Mutating a nanobody against a Hoeflea rhodanese domain

The nanobody covers a surface of short helices and loops on a rhodanese domain-containing protein from Hoeflea, where exposed hydrophobic side chains lie among charged ones. Both chains are numbered sequentially, without an antibody numbering scheme.

Target: MSQNHNQTSISPVDLANEPDRWIVIDVRKPTARLASGLAMPGAVWRHPFDAANWADAYRGMRVAVCCVHGHEVSQAVRGFMADTGIEAVIVEGGFEAWKAAGLPVTPVERADV

Starting nanobody: DVQLVESGGGLVQAGGSLRVSCAASGRTFSIYVEGWFRQAPGKEREFVAAIDSSGRSTYYADSVKGRFTISRDSAKNTVYLQMNSLKPEDTAVYYCAAEVADRYRSSRRGGSLIYWGQGTQVTVSS

Modelled complex:
Amino acid sequence: MSQNHNQTSISPVDLANEPDRWIVIDVRKPTARLASGLAMPGAVWRHPFDAANWADAYRGMRVAVCCVHGHEVSQAVRGFMADTGIEAVIVEGGFEAWKAAGLPVTPVERADV
Amino acid sequence: DVQLVESGGGLVQAGGSLRVSCAASGRTFSIYVEGWFRQAPGKEREFVAAIDSSGRSTYYADSVKGRFTISRDSAKNTVYLQMNSLKPEDTAVYYCAAEVADRYRSSRRGGSLIYWGQGTQVTVSS
């Protein structure tokens, strides 16, 4: 029996130690994301208020949802996904906790000029 | 496939005001957010302000809050930065940036790219 069936969150360190087990979805608001200019490596950005239109693509996968601080936005997105049968956890403390733990970040991809 | 062109920079006295503009052009595009950054001589580029595609969500660097206003004219595909109460330390090249959806991405591996303009010089004299 898997110990992770009822899991609702994952620490940044635990997530970093299991990079192939999770699809990381960045749900920070666009203005906060642009202002930062940085992201978790491999994370896909999706608009937090549009989850009804994008979430179903992740059915059958393990998803870690990350906002700025791990508060209302990622909890709401996780809750929506869980209610529709998608396995989802929040990243504890959000992108800020990921950075504070000294974990790798990457610039948001830049278009060629 | 998106081009950003800044305009409206110039020389202004401390305490004065200036408005810079960023016109976006190109083929069909899905811009999520546009913003302004600035780079003073010998300094790292720093964030100034951002506005989402709806125009309802804005975000400002602490150093400019209350003095600068970002806005959007969707009919002209143009974003503005109104800079009031200007200080000599606001002197910099101001760059427009836009984050745009990568239109060839898969439904699970959505992507985006940041496009940058060439910049417009703002100089605030004491």

All structures are computed, and each change in binding reflects how a structure prediction model scores the interface, with nothing measured. Each candidate is built on, and compared with, the best design so far, called the reference. Mutations are always in the binder.

1. The mutation p.Val33Ala shortens a CDR1 side chain that rests on the target's Pro30, Thr31 and Leu34. The score is essentially unchanged, and the reference stays. Alanine keeps Pro30 and Thr31, while binder Ile114 picks up Leu34, which may make up for the lost bulk.

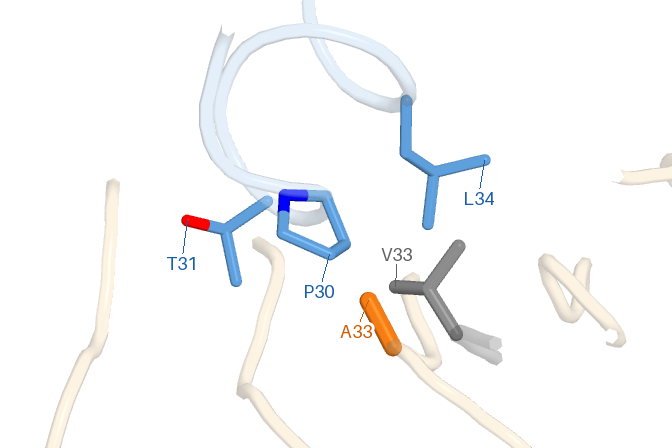
The p.Val33Ala site with target Pro30, Thr31 and Leu34; in all close-ups the old side chain is gray, the new one orange and target residues blue. Throughout, dashed lines are the polar contacts of just the one model drawn; the text goes by what most predictions agree on, which may be fewer bonds.

2. This candidate pairs p.Ser57Phe in CDR2 with p.Arg108Pro in CDR3. The serine grazes target Thr31, and the arginine lies against target Met61 and makes a backbone hydrogen bond to Tyr58. Superior by the score, the pair becomes the reference. Phe57 meets target Phe49, and Pro108 keeps the hydrogen bond while packing on Ala57, Tyr58 and Met61. Binder Arg105 and Gly110 gain backbone bonds to target Arg46. Added nonpolar contact or a stiffer loop could be responsible, but neither mutation is tested alone.

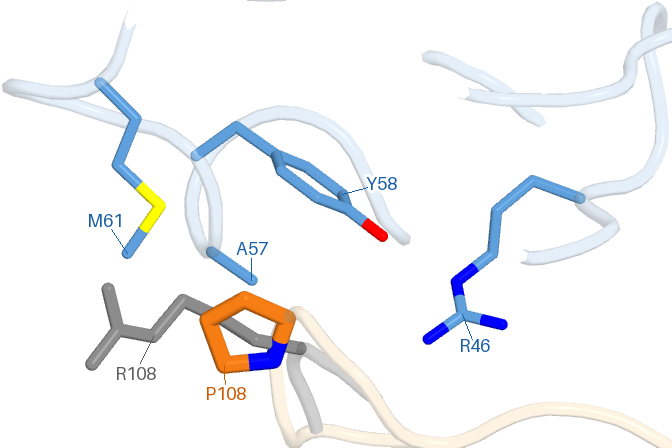
The p.Arg108Pro site with target Arg46, Ala57, Tyr58 and Met61.

3. Two CDR3 mutations come together, p.Glu99Asp and p.Gly110Glu. Glu99 packs against and forms a salt bridge with target Arg33, while the Gly110 backbone bonds to target Arg46. The candidate is inferior by the score and is dropped. Both polar links survive, but the shorter aspartate no longer packs on Arg33. Binder Arg105 also loses Arg46 and Pro108 loses Ala57, suggesting a less snug loop.

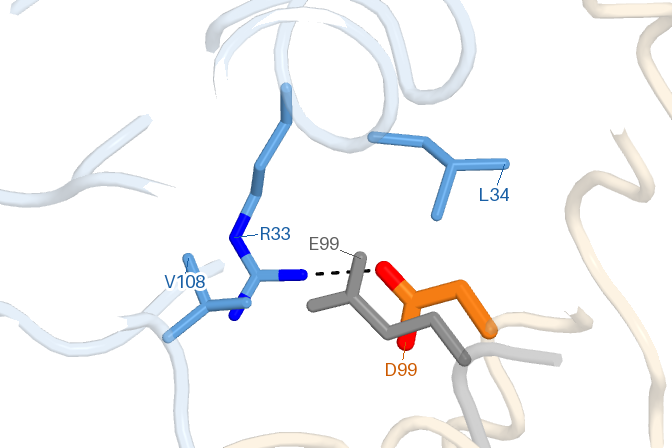
The p.Glu99Asp site with target Arg33, Leu34 and Val108.

4. In CDR1, p.Tyr32Glu replaces an aromatic ring lying against target Trp45. The result is superior by the score and is carried forward. Glutamate still packs on Trp45 and binder Ala101 joins it, although binder Arg105 loses its backbone bond to Arg46. No new salt bridge appears; perhaps the slimmer side chain lets CDR3 settle against the tryptophan.

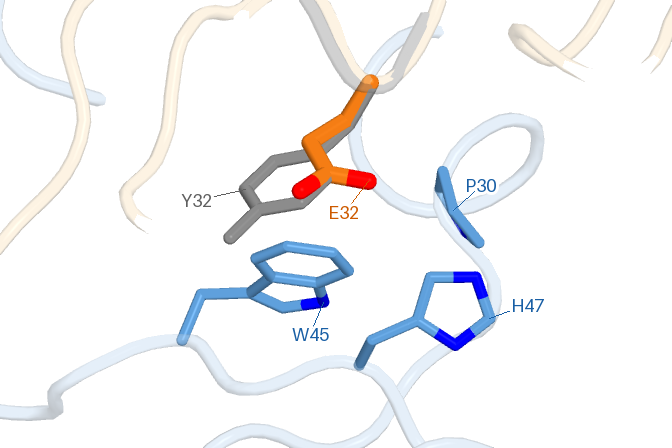
The p.Tyr32Glu site with target Pro30, Trp45 and His47.

5. Here p.Glu99Gln, p.Pro108Phe and p.Ser112Asn are combined. Glu99 and Ser112 both make polar contacts with target Arg33, and Pro108 sits against Ala57, Tyr58 and Met61. By the score this is far inferior, and the model cannot place the binder reliably. Neutralizing the partner of Arg33 and removing the proline's constraint are both plausible causes, but the three effects cannot be separated.

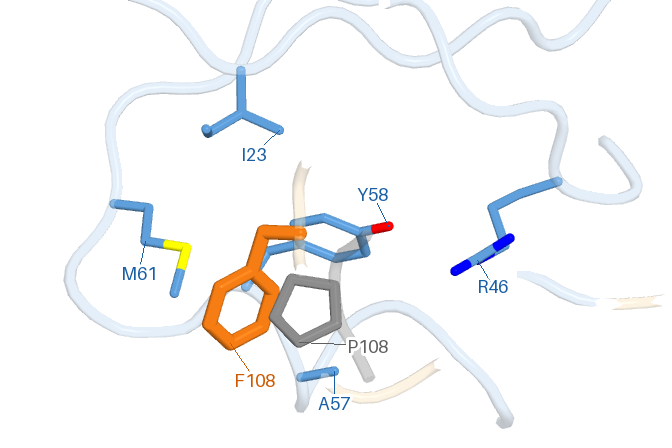
The p.Pro108Phe site with target Ile23, Arg46, Ala57, Tyr58 and Met61.

6. With p.Ser112Pro, CDR3 gives up a serine that hydrogen-bonds to target Arg33. This proves inferior by the score. Proline only packs on the arginine, and farther away binder Ser107 and Pro108 lose their backbone bonds and Ala101 leaves Trp45. New contacts from binder Glu32 to Pro30 and from Arg105 to target Glu109 do not compensate. The ring probably distorts the loop as well as removing a hydroxyl.

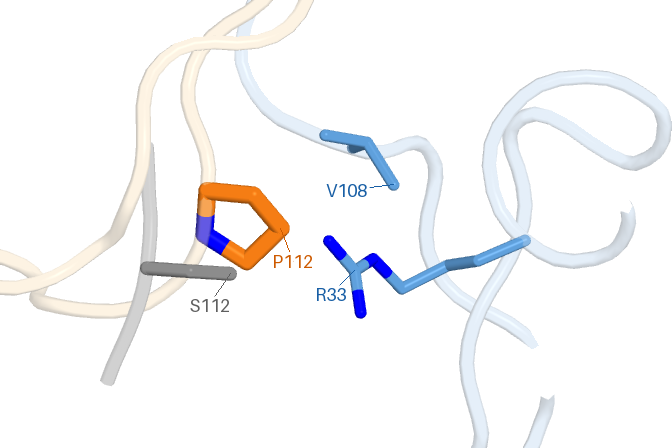
The p.Ser112Pro site with target Arg33 and Val108.

7. Next, p.Gly111Arg puts a long cationic side chain at a CDR3 position with no consistent target contact. The candidate is superior by the score and takes over as reference. Arg111 forms a salt bridge with target Glu109, which likely outweighs the loss of the backbone bond between binder Gly110 and Arg46.

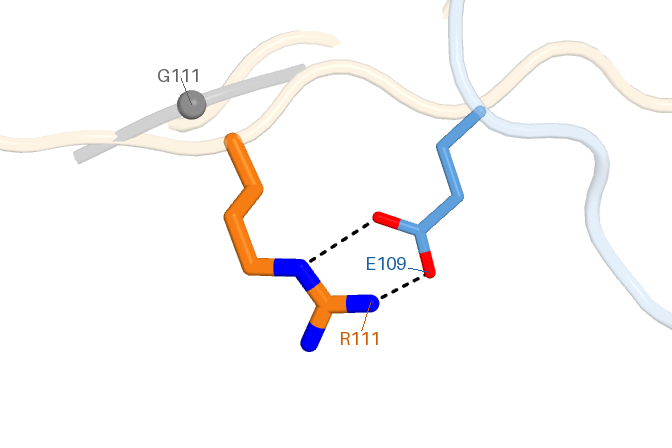
The p.Gly111Arg site with target Glu109.

8. The mutation p.Ala101Leu enlarges a CDR3 residue that touches target Trp45. The score hardly moves, so alanine is kept. Leucine packs on the same ring, binder Glu99 now touches it too, and Gly110 regains its bond to Arg46. There seems to be room here, but no predicted reward for filling it.

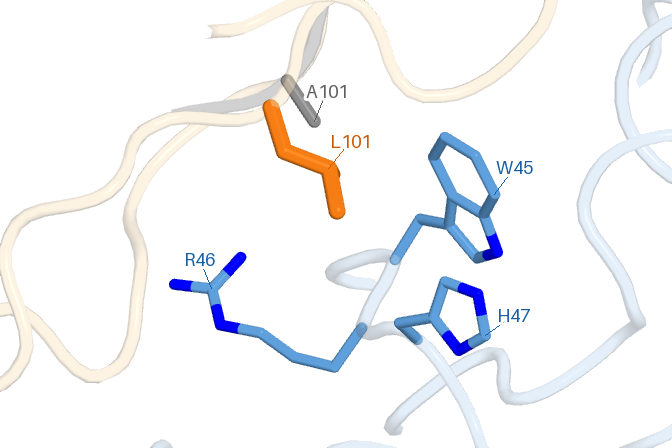
The p.Ala101Leu site with target Trp45, Arg46 and His47.

9. Position 32 changes again with p.Glu32Leu, exchanging the glutamate on target Trp45 for a hydrocarbon side chain. The candidate comes out far inferior by the score. Leucine still touches Trp45, but binder Ala101 loses that ring and Arg105 stops packing on target Asn53. A neighbouring tryptophan evidently does not make this a hydrophobic site, and glutamate's charge or unbranched shape may matter more.

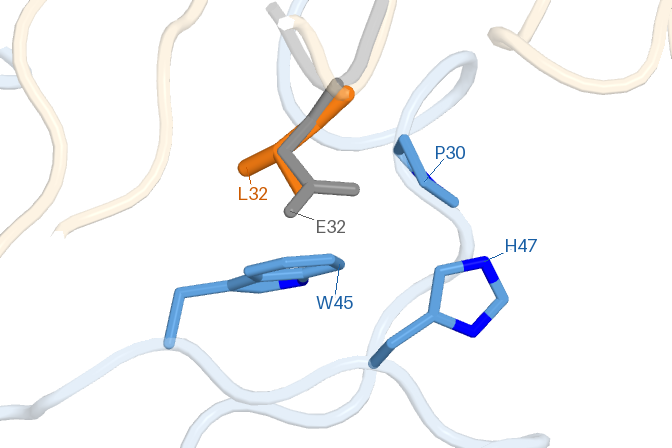
The p.Glu32Leu site with target Pro30, Trp45 and His47.

10. This candidate carries p.Ala50Thr in CDR2 with p.Tyr104Leu and p.Leu113Phe in CDR3. On the target, Ala50 packs on Thr31, Tyr104 brushes Arg46, and Leu113 rests on Glu109 and Ala111. The score ranks it far inferior. Yet Thr50 bonds to the Thr31 backbone and also reaches Leu34 and Ala35, Phe113 keeps the leucine's partners, and only Leu104 drifts out of contact. The contacts do not explain so large a fall.

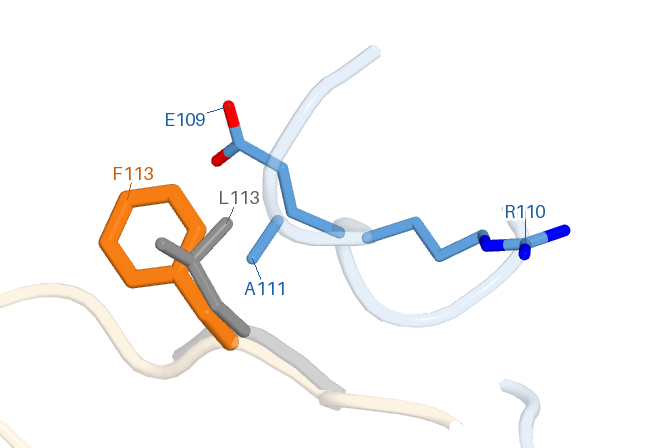
The p.Leu113Phe site with target Glu109, Arg110 and Ala111.

11. The mutations p.Glu34Leu and p.Gly35Asn alter CDR1 residues that only skim target Leu34, while p.Asp102Ile alters a CDR3 residue whose backbone bonds to target Arg46. The combination is far inferior by the score, with no dependable binding mode. Positions 34 and 35 may support the nanobody's own structure, or isoleucine may upset CDR3; this candidate cannot say which.

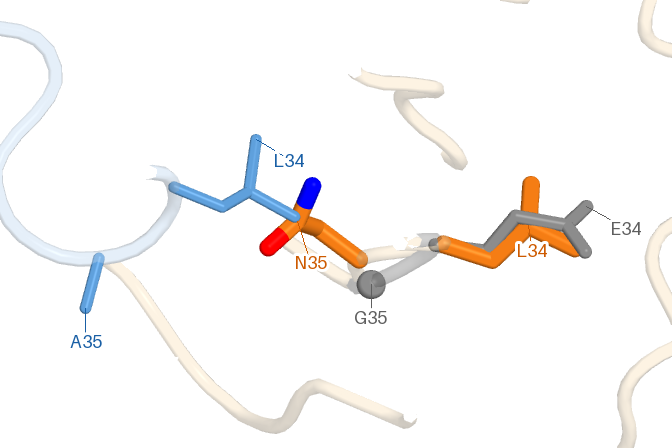
The p.Gly35Asn and p.Glu34Leu sites, overlaid on the reference pose, with target Leu34 and Ala35.

12. Three side chains grow with p.Val33Leu, p.Leu113Tyr and p.Ile114Tyr. Val33 contacts target Pro30, Thr31 and Leu34, and Leu113 contacts Glu109 and Ala111. Ile114 packs on target Val108 and pairs backbone to backbone with Glu109 and Ala111. The outcome is far inferior by the score, and the docking becomes uncertain. Crowding at closely fitted positions is a reasonable guess.

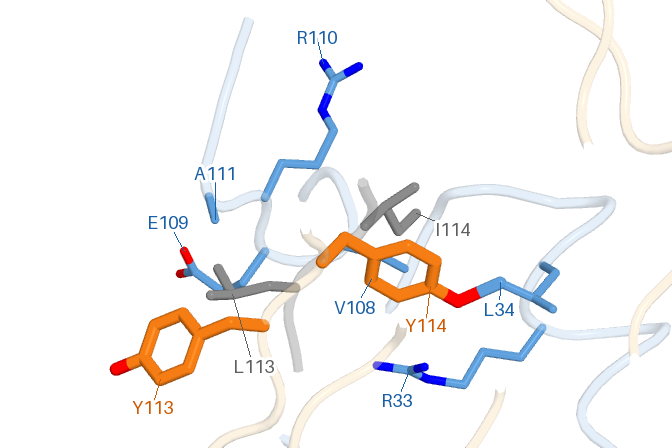
The p.Ile114Tyr and p.Leu113Tyr sites with target Arg33, Leu34, Val108, Glu109, Arg110 and Ala111.

13. Another trio comprises p.Glu32Ala, p.Arg105Lys and p.Ile114Glu. Glu32 lies on target Trp45, Arg105 hydrogen-bonds to Asn53 and packs on it and Trp54, and Ile114 covers Val108 beside its backbone pairing. Far inferior by the score, this candidate also lacks a trustworthy pose. Truncating Glu32 and placing a charge against Val108 both look costly, though neither is isolated.

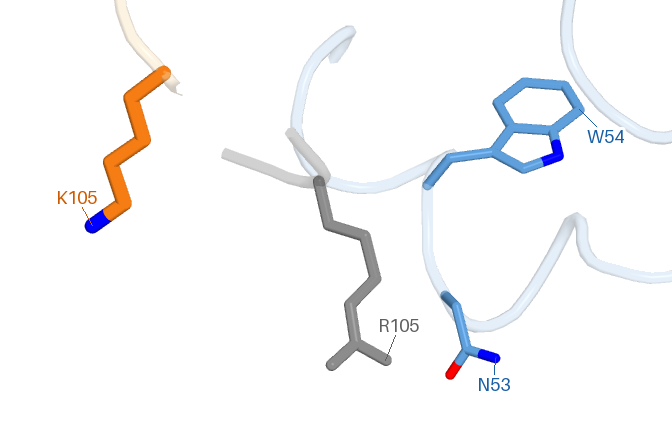
The p.Arg105Lys site, overlaid on the reference pose, with target Asn53 and Trp54.

14. Two CDR3 arginines turn hydrophobic in p.Arg109Ile and p.Arg111Leu. The first bonds through its backbone to target Arg46, and the second pairs with target Glu109. By the score, the candidate is far inferior. Both links vanish, leaving Ile109 just brushing Val44 and Leu111 just brushing Glu109. A new salt bridge from binder Arg105 to Asp50 does not rescue it. The result fits the value of Arg111 seen in candidate 7, though position 109 may contribute.

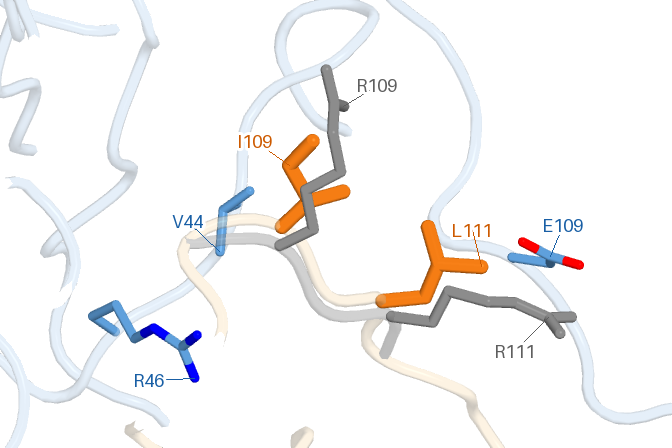
The p.Arg109Ile and p.Arg111Leu sites with target Val44, Arg46 and Glu109.

15. Now p.Arg105Ser removes the side chain lying on target Asn53 and Trp54, and p.Gly110Ala adds a methyl where CDR3 lightly meets Val44 and Arg46. The score is about level, and the reference stands. Ala110 remains marginal, while the Ser105 backbone bonds to Arg46. Binder Tyr104 takes over Asn53, and Arg103 packs on His47 and forms a salt bridge with Asp50, so neighbours appear to cover for the missing arginine.

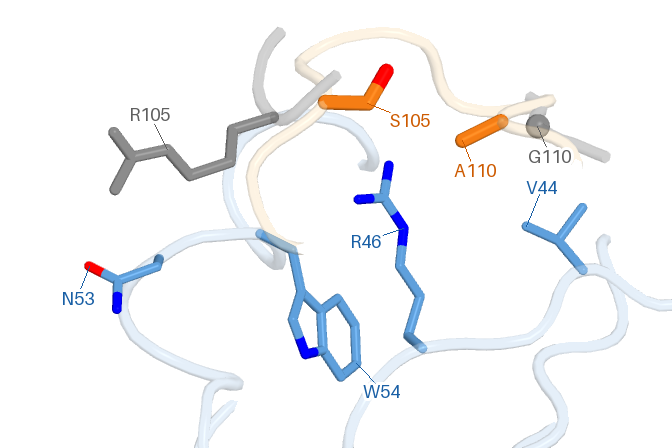
The p.Arg105Ser and p.Gly110Ala sites with target Val44, Arg46, Asn53 and Trp54.

16. The mutation p.Gly110Ala is then made alone, at the same glycine beside target Val44 and Arg46. It is inferior by the score, even though Ala110 gains a backbone bond to Arg46. The contacts give no reason, but the loop may prefer glycine's conformational freedom, with Ser105 offsetting the cost in the previous candidate.

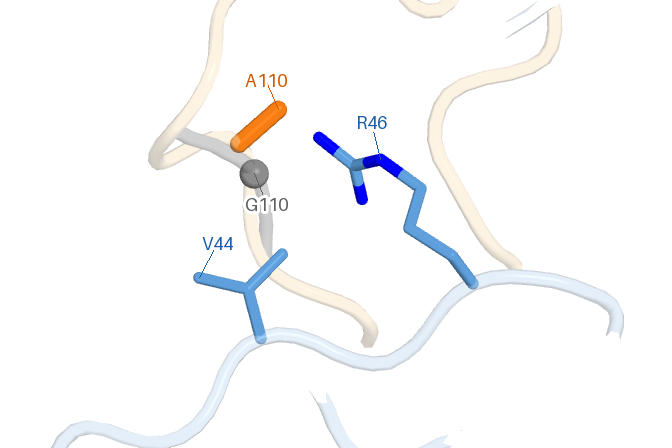
The p.Gly110Ala site with target Val44 and Arg46.

17. On its own, p.Ile114Tyr replaces the isoleucine that packs on target Val108 and pairs with the Glu109 and Ala111 backbone. The score puts it far inferior. Tyrosine keeps all these contacts, adds Leu34 and hydrogen-bonds to the backbone of target Arg33, so lost contacts are not the explanation. The ring may be a strained fit, and it could account for much of the fall in candidate 12.

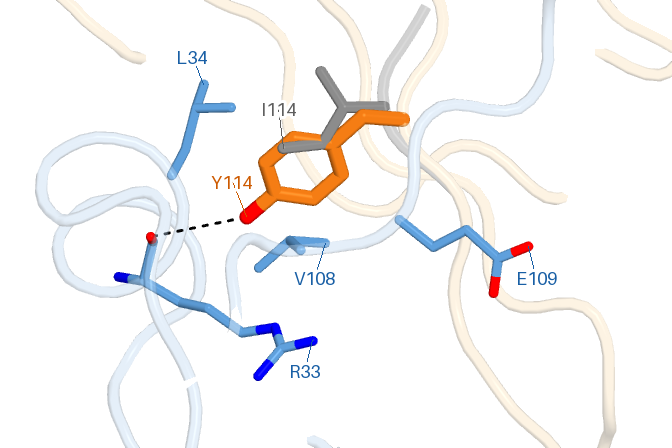
The p.Ile114Tyr site with target Arg33, Leu34, Val108 and Glu109.

18. With p.Glu32Asp, the acid against target Trp45 is shortened by one methylene. This is inferior by the score, though less so than leucine. Aspartate still touches Trp45, and no other contact changes. Taken with tyrosine and leucine, this suggests that both charge and reach count here.

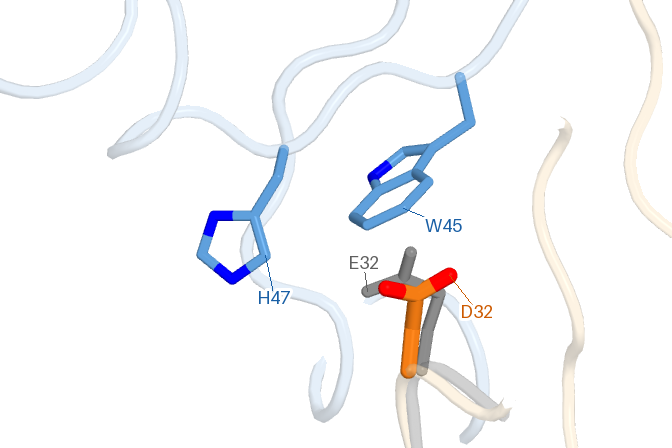
The p.Glu32Asp site with target Trp45 and His47.

19. This candidate joins p.Val33Ala, p.Phe57Asp and p.Ser112Thr. On the target, Val33 touches Pro30, Thr31 and Leu34, Phe57 rests on Phe49, and Ser112 now only skirts Arg33, Trp45, Val108 and Glu109. The combination is superior by the score and becomes the reference. Asp57 trades Phe49 for a salt bridge with Lys29 and a hydrogen bond to Thr31. Thr112 hydrogen-bonds to Arg33 and packs on it and Val108. Ala33 again cedes Leu34 to binder Ile114, and Glu32 gains Pro30. Since p.Val33Ala was neutral earlier, the gain probably comes from the other two mutations, in unknown shares.

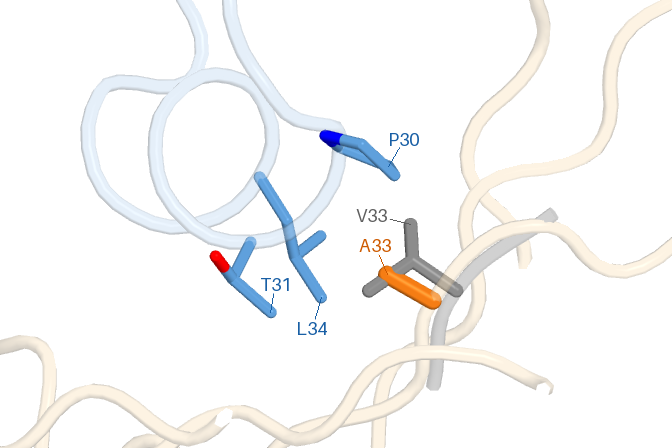
The p.Val33Ala site with target Pro30, Thr31 and Leu34.

Candidate 19 is the best design overall, far superior to the start by the score and with a confidently predicted interface. It carries p.Tyr32Glu, p.Val33Ala, p.Ser57Asp, p.Arg108Pro, p.Gly111Arg and p.Ser112Thr.

Final nanobody: DVQLVESGGGLVQAGGSLRVSCAASGRTFSIEAEGWFRQAPGKEREFVAAIDSSGRDTYYADSVKGRFTISRDSAKNTVYLQMNSLKPEDTAVYYCAAEVADRYRSSPRGRTLIYWGQGTQVTVSS

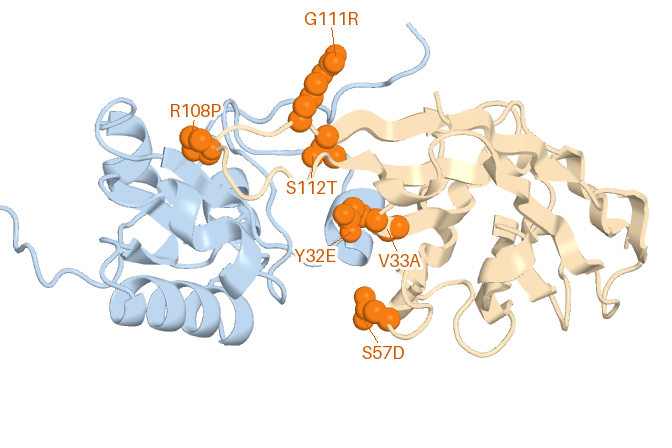
The final complex, with the target pale blue, the binder pale orange and side chains that differ from the start as orange spheres.

The predictions favor a binder that answers this target's exposed charges: Glu99 for target Arg33, Arg111 for target Glu109 and, less certainly, Asp57 for target Lys29. Against target Trp45, glutamate at position 32 is preferred to tyrosine, leucine or aspartate. A small hydroxyl-bearing residue suits position 112 beside Arg33, and alanine suffices at 33 and 101.

The modelled interface also rests on CDR3 backbone hydrogen bonds, from Ser107 and Arg109 to target Arg46, from Pro108 to Tyr58, and from Ile114 to target Glu109 and Ala111. Compact nonpolar side chains suit the packing around them, with Pro108 on Tyr58 and Met61 and Ile114 on target Leu34 and Val108. Binder Phe37, Phe47 and Tyr59 cover target Leu34 and Ala35 from the start and go untested.

The predictions argue against tyrosine at binder position 114, proline at 112, replacing Gly110 on its own, and making the arginines at 109 and 111 hydrophobic together. Extra bulk and extra contacts are poor guides here, and the predicted preference is for well-placed charges on a loop that keeps its backbone fit.